# Tuning a nanobody against a Paenibacillus monooxygenase

The target is an antibiotic biosynthesis monooxygenase from Paenibacillus.

Target sequence: MFVKVYHYQIQPDRIEEYLDIQKKSAEIYASYIDFHSFCINSNQDKSKWIEISKYKDENEYRRSINLINDNTELKQLFKEFSSLLVNGETDLVEEEYTMKFNFNDMALN

Starting nanobody, numbered sequentially along its chain: EVQLVESGGGLVQPGGSLRLSCAASGFTISLVTAIGWVRRAPGKGEELVARIFKFFDSTYYADSVKGRFTISADISKNTAYLQMNSLRVEDTAVYYCAREVRNSLTYEPSYIWGQGTLVTVSS

The two are predicted to dock like this:
Amino acid sequence: MFVKVYHYQIQPDRIEEYLDIQKKSAEIYASYIDFHSFCINSNQDKSKWIEISKYKDENEYRRSINLINDNTELKQLFKEFSSLLVNGETDLVEEEYTMKFNFNDMALN
Amino acid sequence: EVQLVESGGGLVQPGGSLRLSCAASGFTISLVTAIGWVRRAPGKGEELVARIFKFFDSTYYADSVKGRFTISADISKNTAYLQMNSLRVEDTAVYYCAREVRNSLTYEPSYIWGQGTLVTVSS
């Protein structure tokens, strides 16, 4: 299991645009890659978000990267996403994690 | 454990070409990885030569190298490159690869530097 964690700050008055972008992006990704993603917002700072994406393996992650380069709609959506960042490029932090253990998979879906 | 290793420097005549490589280990180069090349020439201090941040379709080139140098990254090889064409004597410097890393809580930048590779342009 390959896990990417993104930290970023979204302009608080543009959160509905952000959510729309994320929904459209997820619909495109779902056609091509096997991943699960969720986004959480800080209760202490409404501009701060964490996005967690779980991929089957590193190869699926690499496919997701290449999809952005090959898909015009995704390129446009990520350009729009970047316009929502509070401080632009400096507000995006990427971290990699390896899942070491997982509690029992609950029947959530 | 996180390292950047430069290679491809050497002696070349004016008008020649070199390709610098920056191999990353301990992390994966991705679309959101900001990588650049900085050079230090005698008497000139540090100059940001080129920078790439693919996620934002952002490339930067110093005016002194525009049209002659091209920065790129190959995610499959976990490596960044600087193609240097039409080299001039004033391009002589030690070239360093650098990755910008930000603290996830404060967003403060820090940098991971390679050890550098020497490029000498002379007849």

All structures and outcomes here are a model's predictions, plausible but not verified by measurement.

## 1. Arg102 to Glu

What does Arg102 to Glu, in the binder's CDR3, do to predicted affinity? It lowers it. The mutation reverses a charge, but neither this variant nor the starting design, our incumbent, docks reliably, so contacts cannot explain the drop.

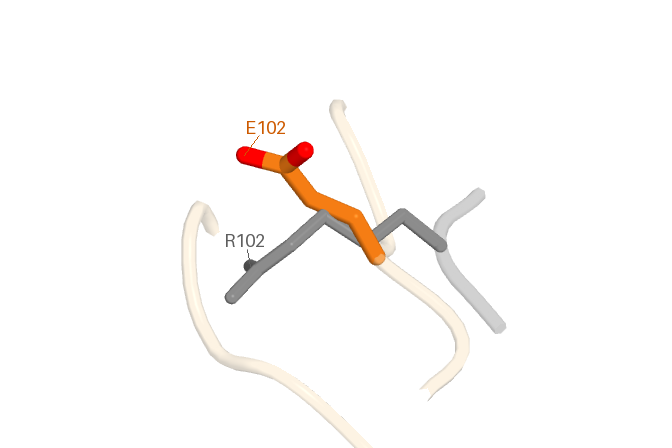
Arg102 to Glu, with the old binder laid onto the new pose, the old side chain gray and the new orange; target residues, blue elsewhere, are too distant to appear. These views use one predicted model apiece and draw its polar contacts as dashes; the description keeps to bonds found in a majority of the models.

## 2. Ser30 to Asn, Phe56 to Val, Ser104 to Thr

Do these mutations, one in each binder CDR, leave the target more firmly bound in the model? No, less firmly. The binder's placement stays uncertain, and no single mutation can be blamed.

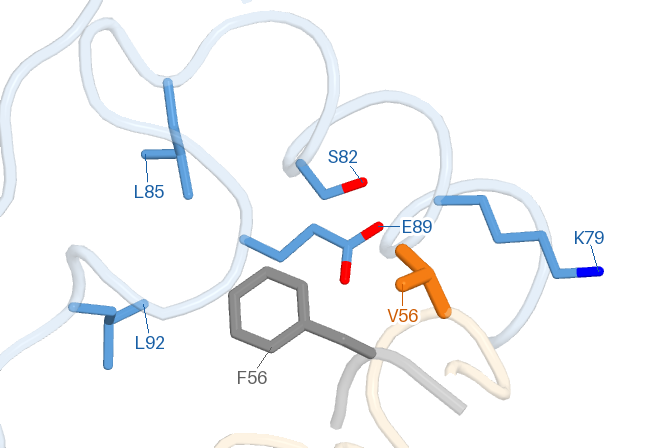
Phe56 to Val, near target Ser82, Leu85, Glu89 and Leu92.

## 3. Arg51 to Tyr, Phe56 to Tyr, Ser104 to Asn

Does this variant, with new tyrosines in CDR2 and an asparagine in CDR3, show enhanced predicted affinity? No, diminished. Again there is no dependable interface to interpret.

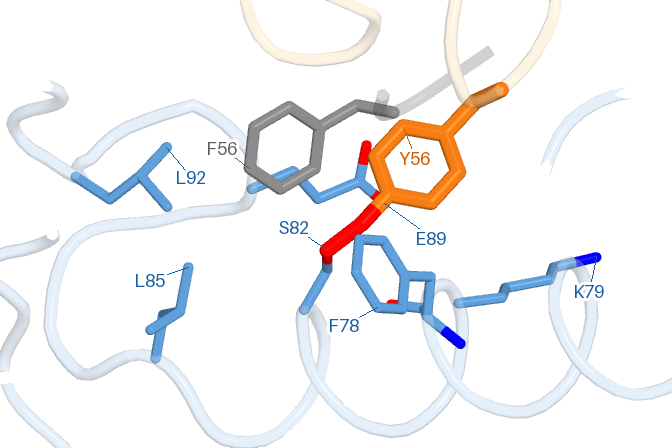
Phe56 to Tyr, near target Phe78, Ser82, Leu85, Glu89 and Leu92.

## 4. Ser30 to His

Is Ser30 to His, in CDR1, tolerated without loss of predicted affinity? No, affinity is expected to fall. A ring replaces a small hydroxyl side chain, but without a settled pose the cause is unclear.

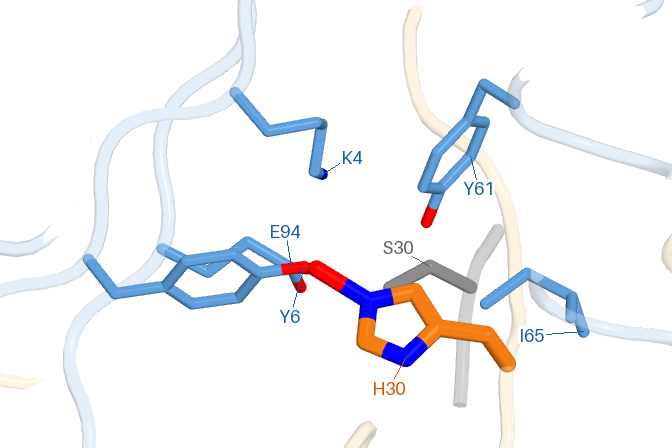
Ser30 to His, near target Tyr61, Ile65 and Glu94.

## 5. Phe56 to Gln, Arg102 to Ile, Tyr107 to Asn

What does removing two aromatic rings and a positive charge from the binder do to computed affinity? It lowers it. The model still cannot place the binder with confidence, and the starting design remains the incumbent.

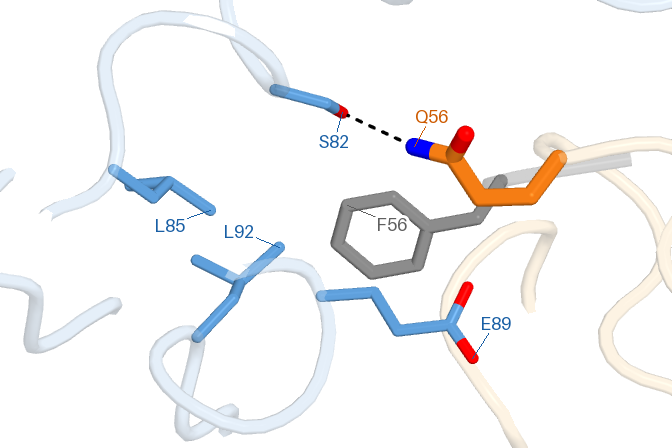
Phe56 to Gln, near target Ser82, Leu85, Glu89 and Leu92.

## 6. Phe53 to Arg

Would you expect Phe53 to Arg, in CDR2, to hold the target more firmly than the incumbent does? It is predicted to hold far more firmly.

A credible pose appears where there was none. Binder Arg53 forms a salt bridge with target Glu89 and hydrogen bonds to the target backbone at Glu89 and Leu92. Arginine offers reach, charge and several hydrogen bond donors, which probably anchor the loop as phenylalanine cannot. This variant becomes the incumbent.

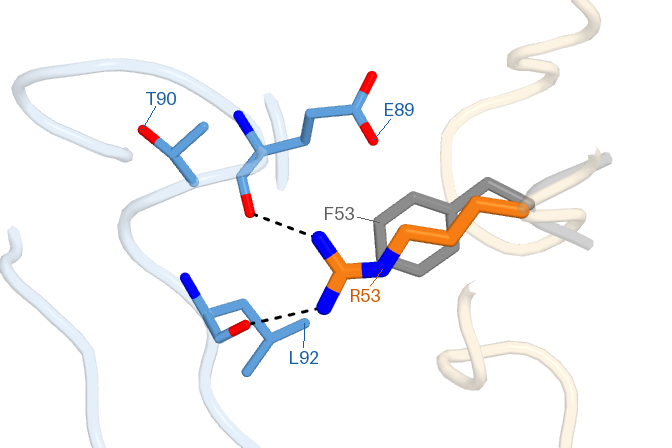
Phe53 to Arg, with target Glu89, Thr90 and Leu92.

## 7. Arg53 to Ile, Ser104 to His, Tyr107 to Arg

Does this combination show enhanced predicted affinity over the incumbent? No, greatly diminished.

In the incumbent, binder Ser104 rests against target His7, and binder Tyr107 against target Asp91 and Val93. The variant has no reliable pose. Isoleucine's side chain cannot make the polar contacts of binder Arg53, a likely cause, though the CDR3 mutations may contribute.

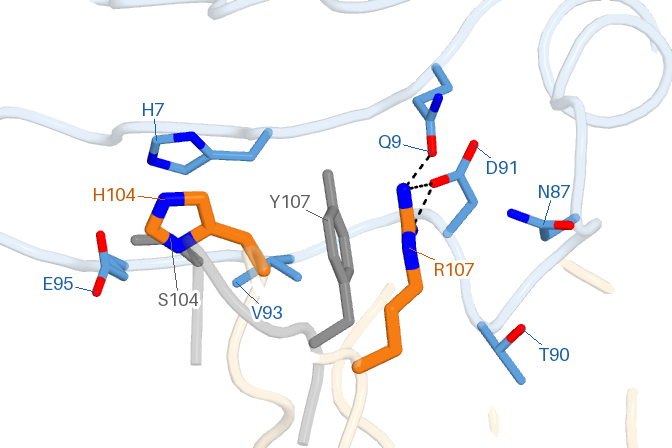
Tyr107 to Arg and Ser104 to His, near target His7, Thr90, Asp91 and Val93.

## 8. Ser30 to His

With Arg53 in the binder, is Ser30 to His tolerated? No, predicted affinity is lost.

Binder Ser30 touches target Ile65 and hydrogen bonds to target Glu94. Histidine touches both but makes no such bond. Binder Thr33 also loses its backbone bond to target Glu94, while target Glu89 loses its salt bridge with binder Arg51 and its backbone bond with binder Arg53. The bulkier ring may nudge both loops out of position.

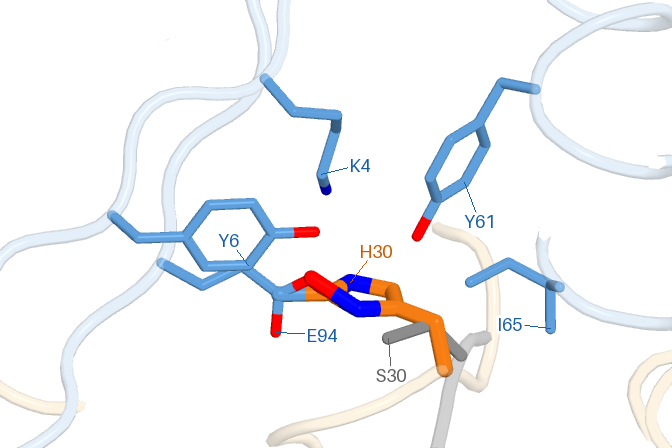
Ser30 to His, with target Lys4, Tyr6, Tyr61, Ile65 and Glu94.

## 9. Phe55 to Leu

What does Phe55 to Leu, in CDR2, do to modelled affinity? Nothing meaningful, so the incumbent stays.

Binder Phe55 lies against target Phe78, Phe81 and Leu92. Leucine meets target Phe78, Lys79 and Ser82, adding a backbone hydrogen bond to Lys79. Elsewhere, CDR1 loses hydrogen bonds while new packing appears. These changes may offset each other, and a ring seems unnecessary at this position.

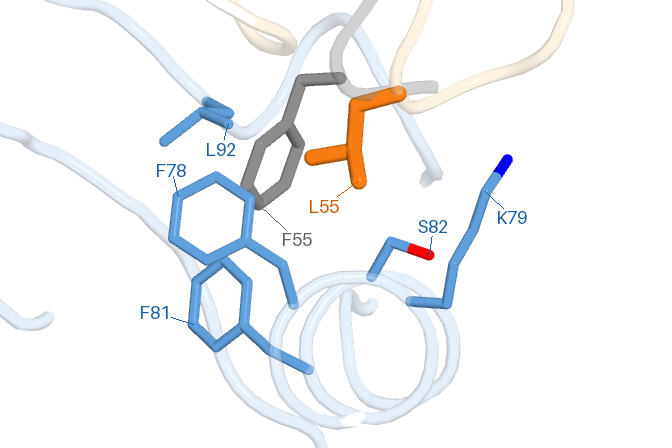
Phe55 to Leu, with target Phe78, Lys79, Phe81, Ser82 and Leu92.

## 10. Arg51 to His

Do you think Arg51 to His, in CDR2, leaves the target more firmly bound? The prediction is about as firmly, and the mutation is not kept.

Binder Arg51 forms a salt bridge with target Glu89, whereas histidine finds no lasting partner. Binder Arg53 loses its own salt bridge too but keeps its bonds to the target backbone, suggesting that those matter more than the charge pairing.

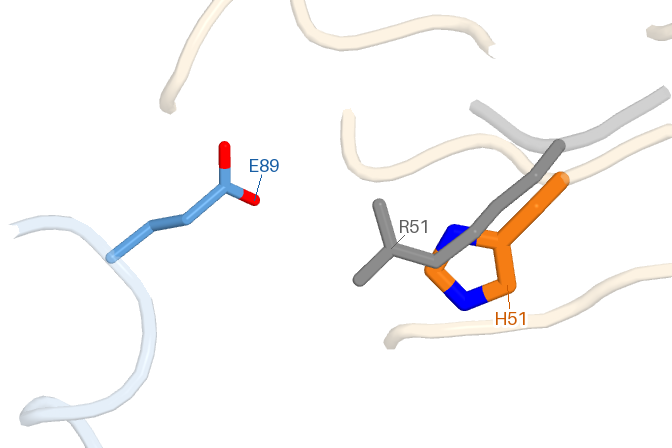
Arg51 to His, with target Glu89.

## 11. Thr28 to Phe, Phe55 to Leu, Tyr107 to Arg

Does this variant, altered in all three CDRs, show enhanced computed affinity? Yes, and it becomes the incumbent.

Binder Thr28 hydrogen bonds to target Glu58 and touches Tyr61; phenylalanine instead spreads over Glu58, Tyr61, Arg62 and Ile65 on that target helix. Binder Leu55 keeps target Phe78 and trades Phe81 and Leu92 for Ser82. Binder Arg107 retains tyrosine's contact with target Val93 and adds hydrogen bonds to the target backbone at Thr90 and Asp91.

Since Phe55 to Leu was neutral alone, the broader packing or new backbone bonds plausibly explain the gain, but neither is isolated here.

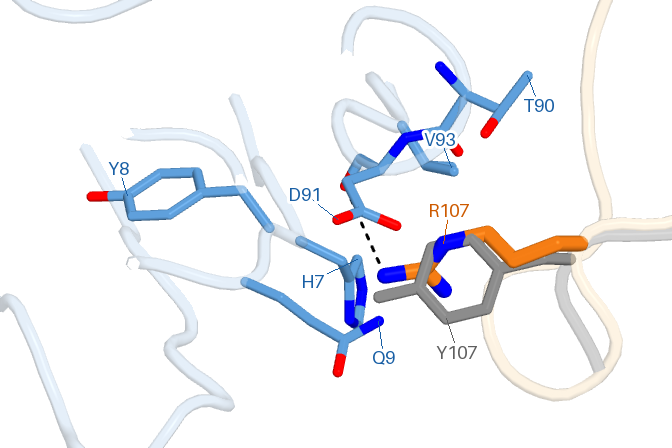
Tyr107 to Arg, with target His7, Thr90, Asp91 and Val93.

## 12. Arg53 to Asn, Lys54 to Leu, Leu55 to Met

Are these neighbouring CDR2 mutations tolerated? No, predicted affinity falls sharply.

Binder Asn53 hydrogen bonds to target Glu89 but lacks arginine's salt bridge and backbone bonds. Binder Lys54 only grazes target Lys79, and its replacement has no steady contact. Binder Met55 keeps target Phe78, exchanging Ser82 for Ile68. Losing the arginine is the likeliest cause, though the effects cannot be separated.

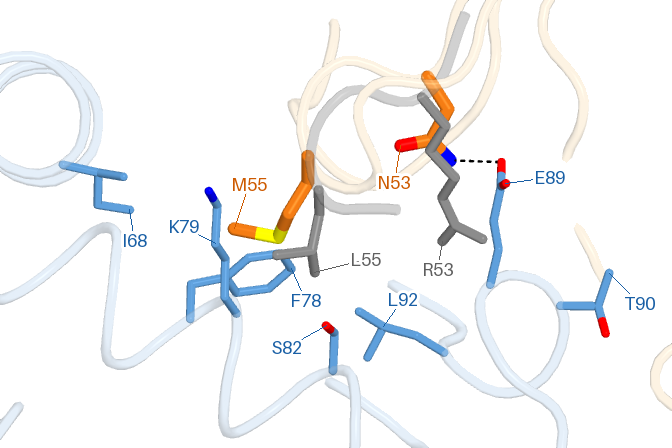
Leu55 to Met and Arg53 to Asn, with target Ile68, Phe78, Glu89 and Leu92.

## 13. Ser30 to His

What does Ser30 to His do to predicted affinity now that the binder carries Phe28 nearby? It lowers it greatly.

Binder Ser30 sits against target Ile65, and with histidine the model no longer finds a trustworthy pose. This incumbent already lacks the serine's bond to target Glu94, so crowding is a better guess than a lost hydrogen bond.

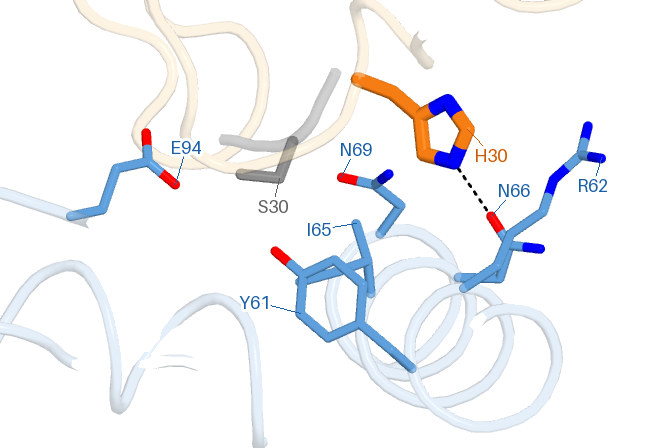
Ser30 to His, near target Tyr61, Arg62, Ile65 and Glu94.

## 14. Arg53 to Gly

Would you expect Arg53 to Gly to leave the target more firmly bound? The model says far less firmly.

Glycine merely brushes target Glu89, giving up arginine's salt bridge and bonds to the target backbone. Binder Phe56 also loses contact with target Ser82 and Leu85. This single mutation supports the idea that Arg53 holds CDR2 in place.

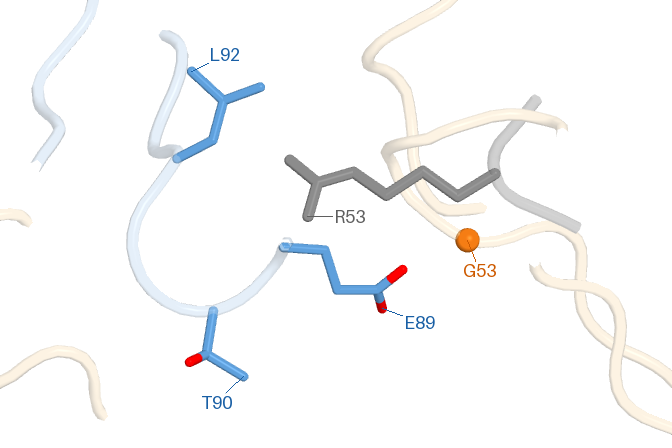
Arg53 to Gly, with target Glu89, Thr90 and Leu92.

## 15. Arg107 to Asn

Does the Arg107 to Asn variant show enhanced predicted affinity? No, diminished.

The shorter side chain keeps the hydrogen bond to the backbone of target Thr90, but loses the one to Asp91 and the packing against Val93. Reach appears to matter at this CDR3 position.

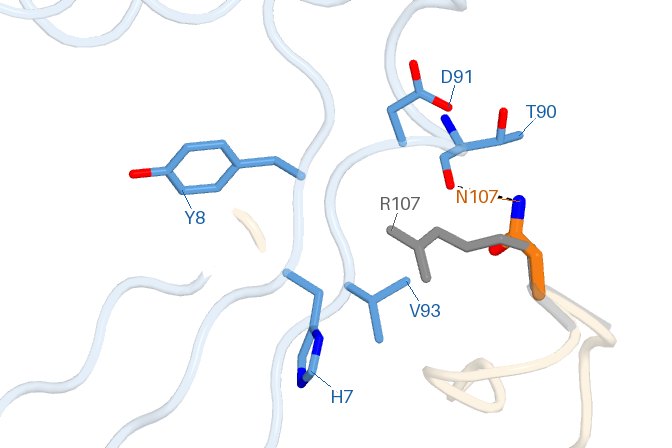
Arg107 to Asn, with target Thr90, Asp91 and Val93.

## 16. Leu31 to Pro

Is Leu31 to Pro, in CDR1, tolerated? Yes, predicted affinity even improves, and the mutation is kept.

Binder Leu31 touches only target Ile68, while proline nestles against Ile65, Ile68 and Asn69. Binder Val32 gains target Phe78, and binder Lys54 bonds to target Asn69, although some contacts go, including the salt bridge from binder Asp57 to target Lys79. Proline's compact, rigid ring may shape the loop to fit the helix.

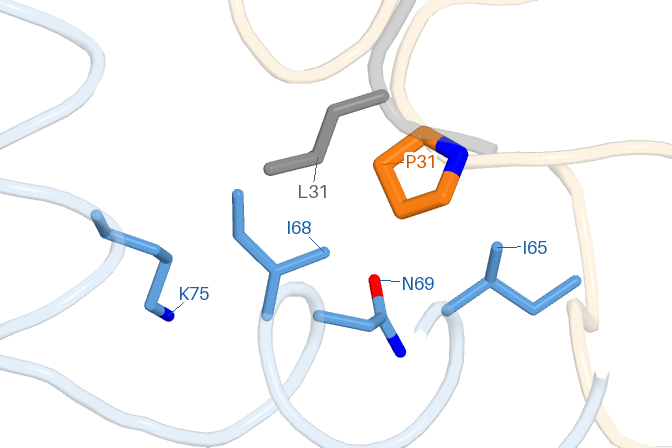
Leu31 to Pro, with target Ile65, Ile68, Asn69 and Lys75.

## What this target wants

The best design carries Thr28 to Phe, Leu31 to Pro, Phe53 to Arg, Phe55 to Leu and Tyr107 to Arg. It is predicted to bind far better than the start, with moderate confidence in its interface.

Final sequence: EVQLVESGGGLVQPGGSLRLSCAASGFFISPVTAIGWVRRAPGKGEELVARIRKLFDSTYYADSVKGRFTISADISKNTAYLQMNSLRVEDTAVYYCAREVRNSLTREPSYIWGQGTLVTVSS

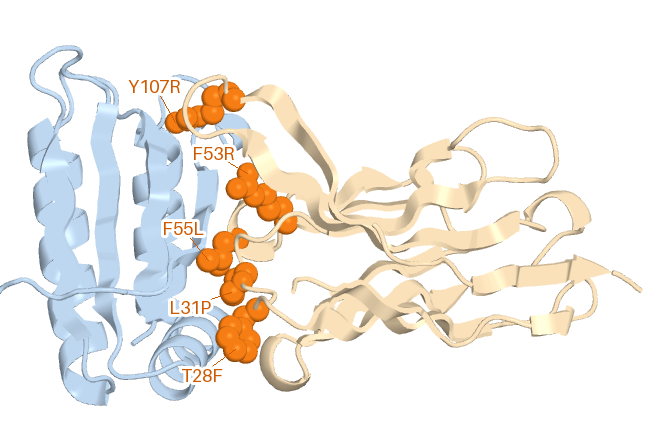
The final complex, with the target pale blue, the binder pale orange and the mutated side chains as orange spheres.

Above all, the predictions favor arginine at binder position 53, bonding to the target backbone at Glu89 and Leu92. They also prefer arginine to asparagine at binder position 107, beside target Asp91 and Val93.

Along the target helix from Glu58 to Asn69, they favor close packing from CDR1: proline at 31, a small serine at 30 and possibly phenylalanine at 28, which was never tested alone. Binder position 55 accepts leucine or phenylalanine against target Phe78. Binder Phe56 covers the adjoining hydrophobic patch, though its contribution is not isolated.

The models argue against histidine at binder position 30 and against replacing Arg53, whereas the salt bridge from binder Arg51 appears dispensable.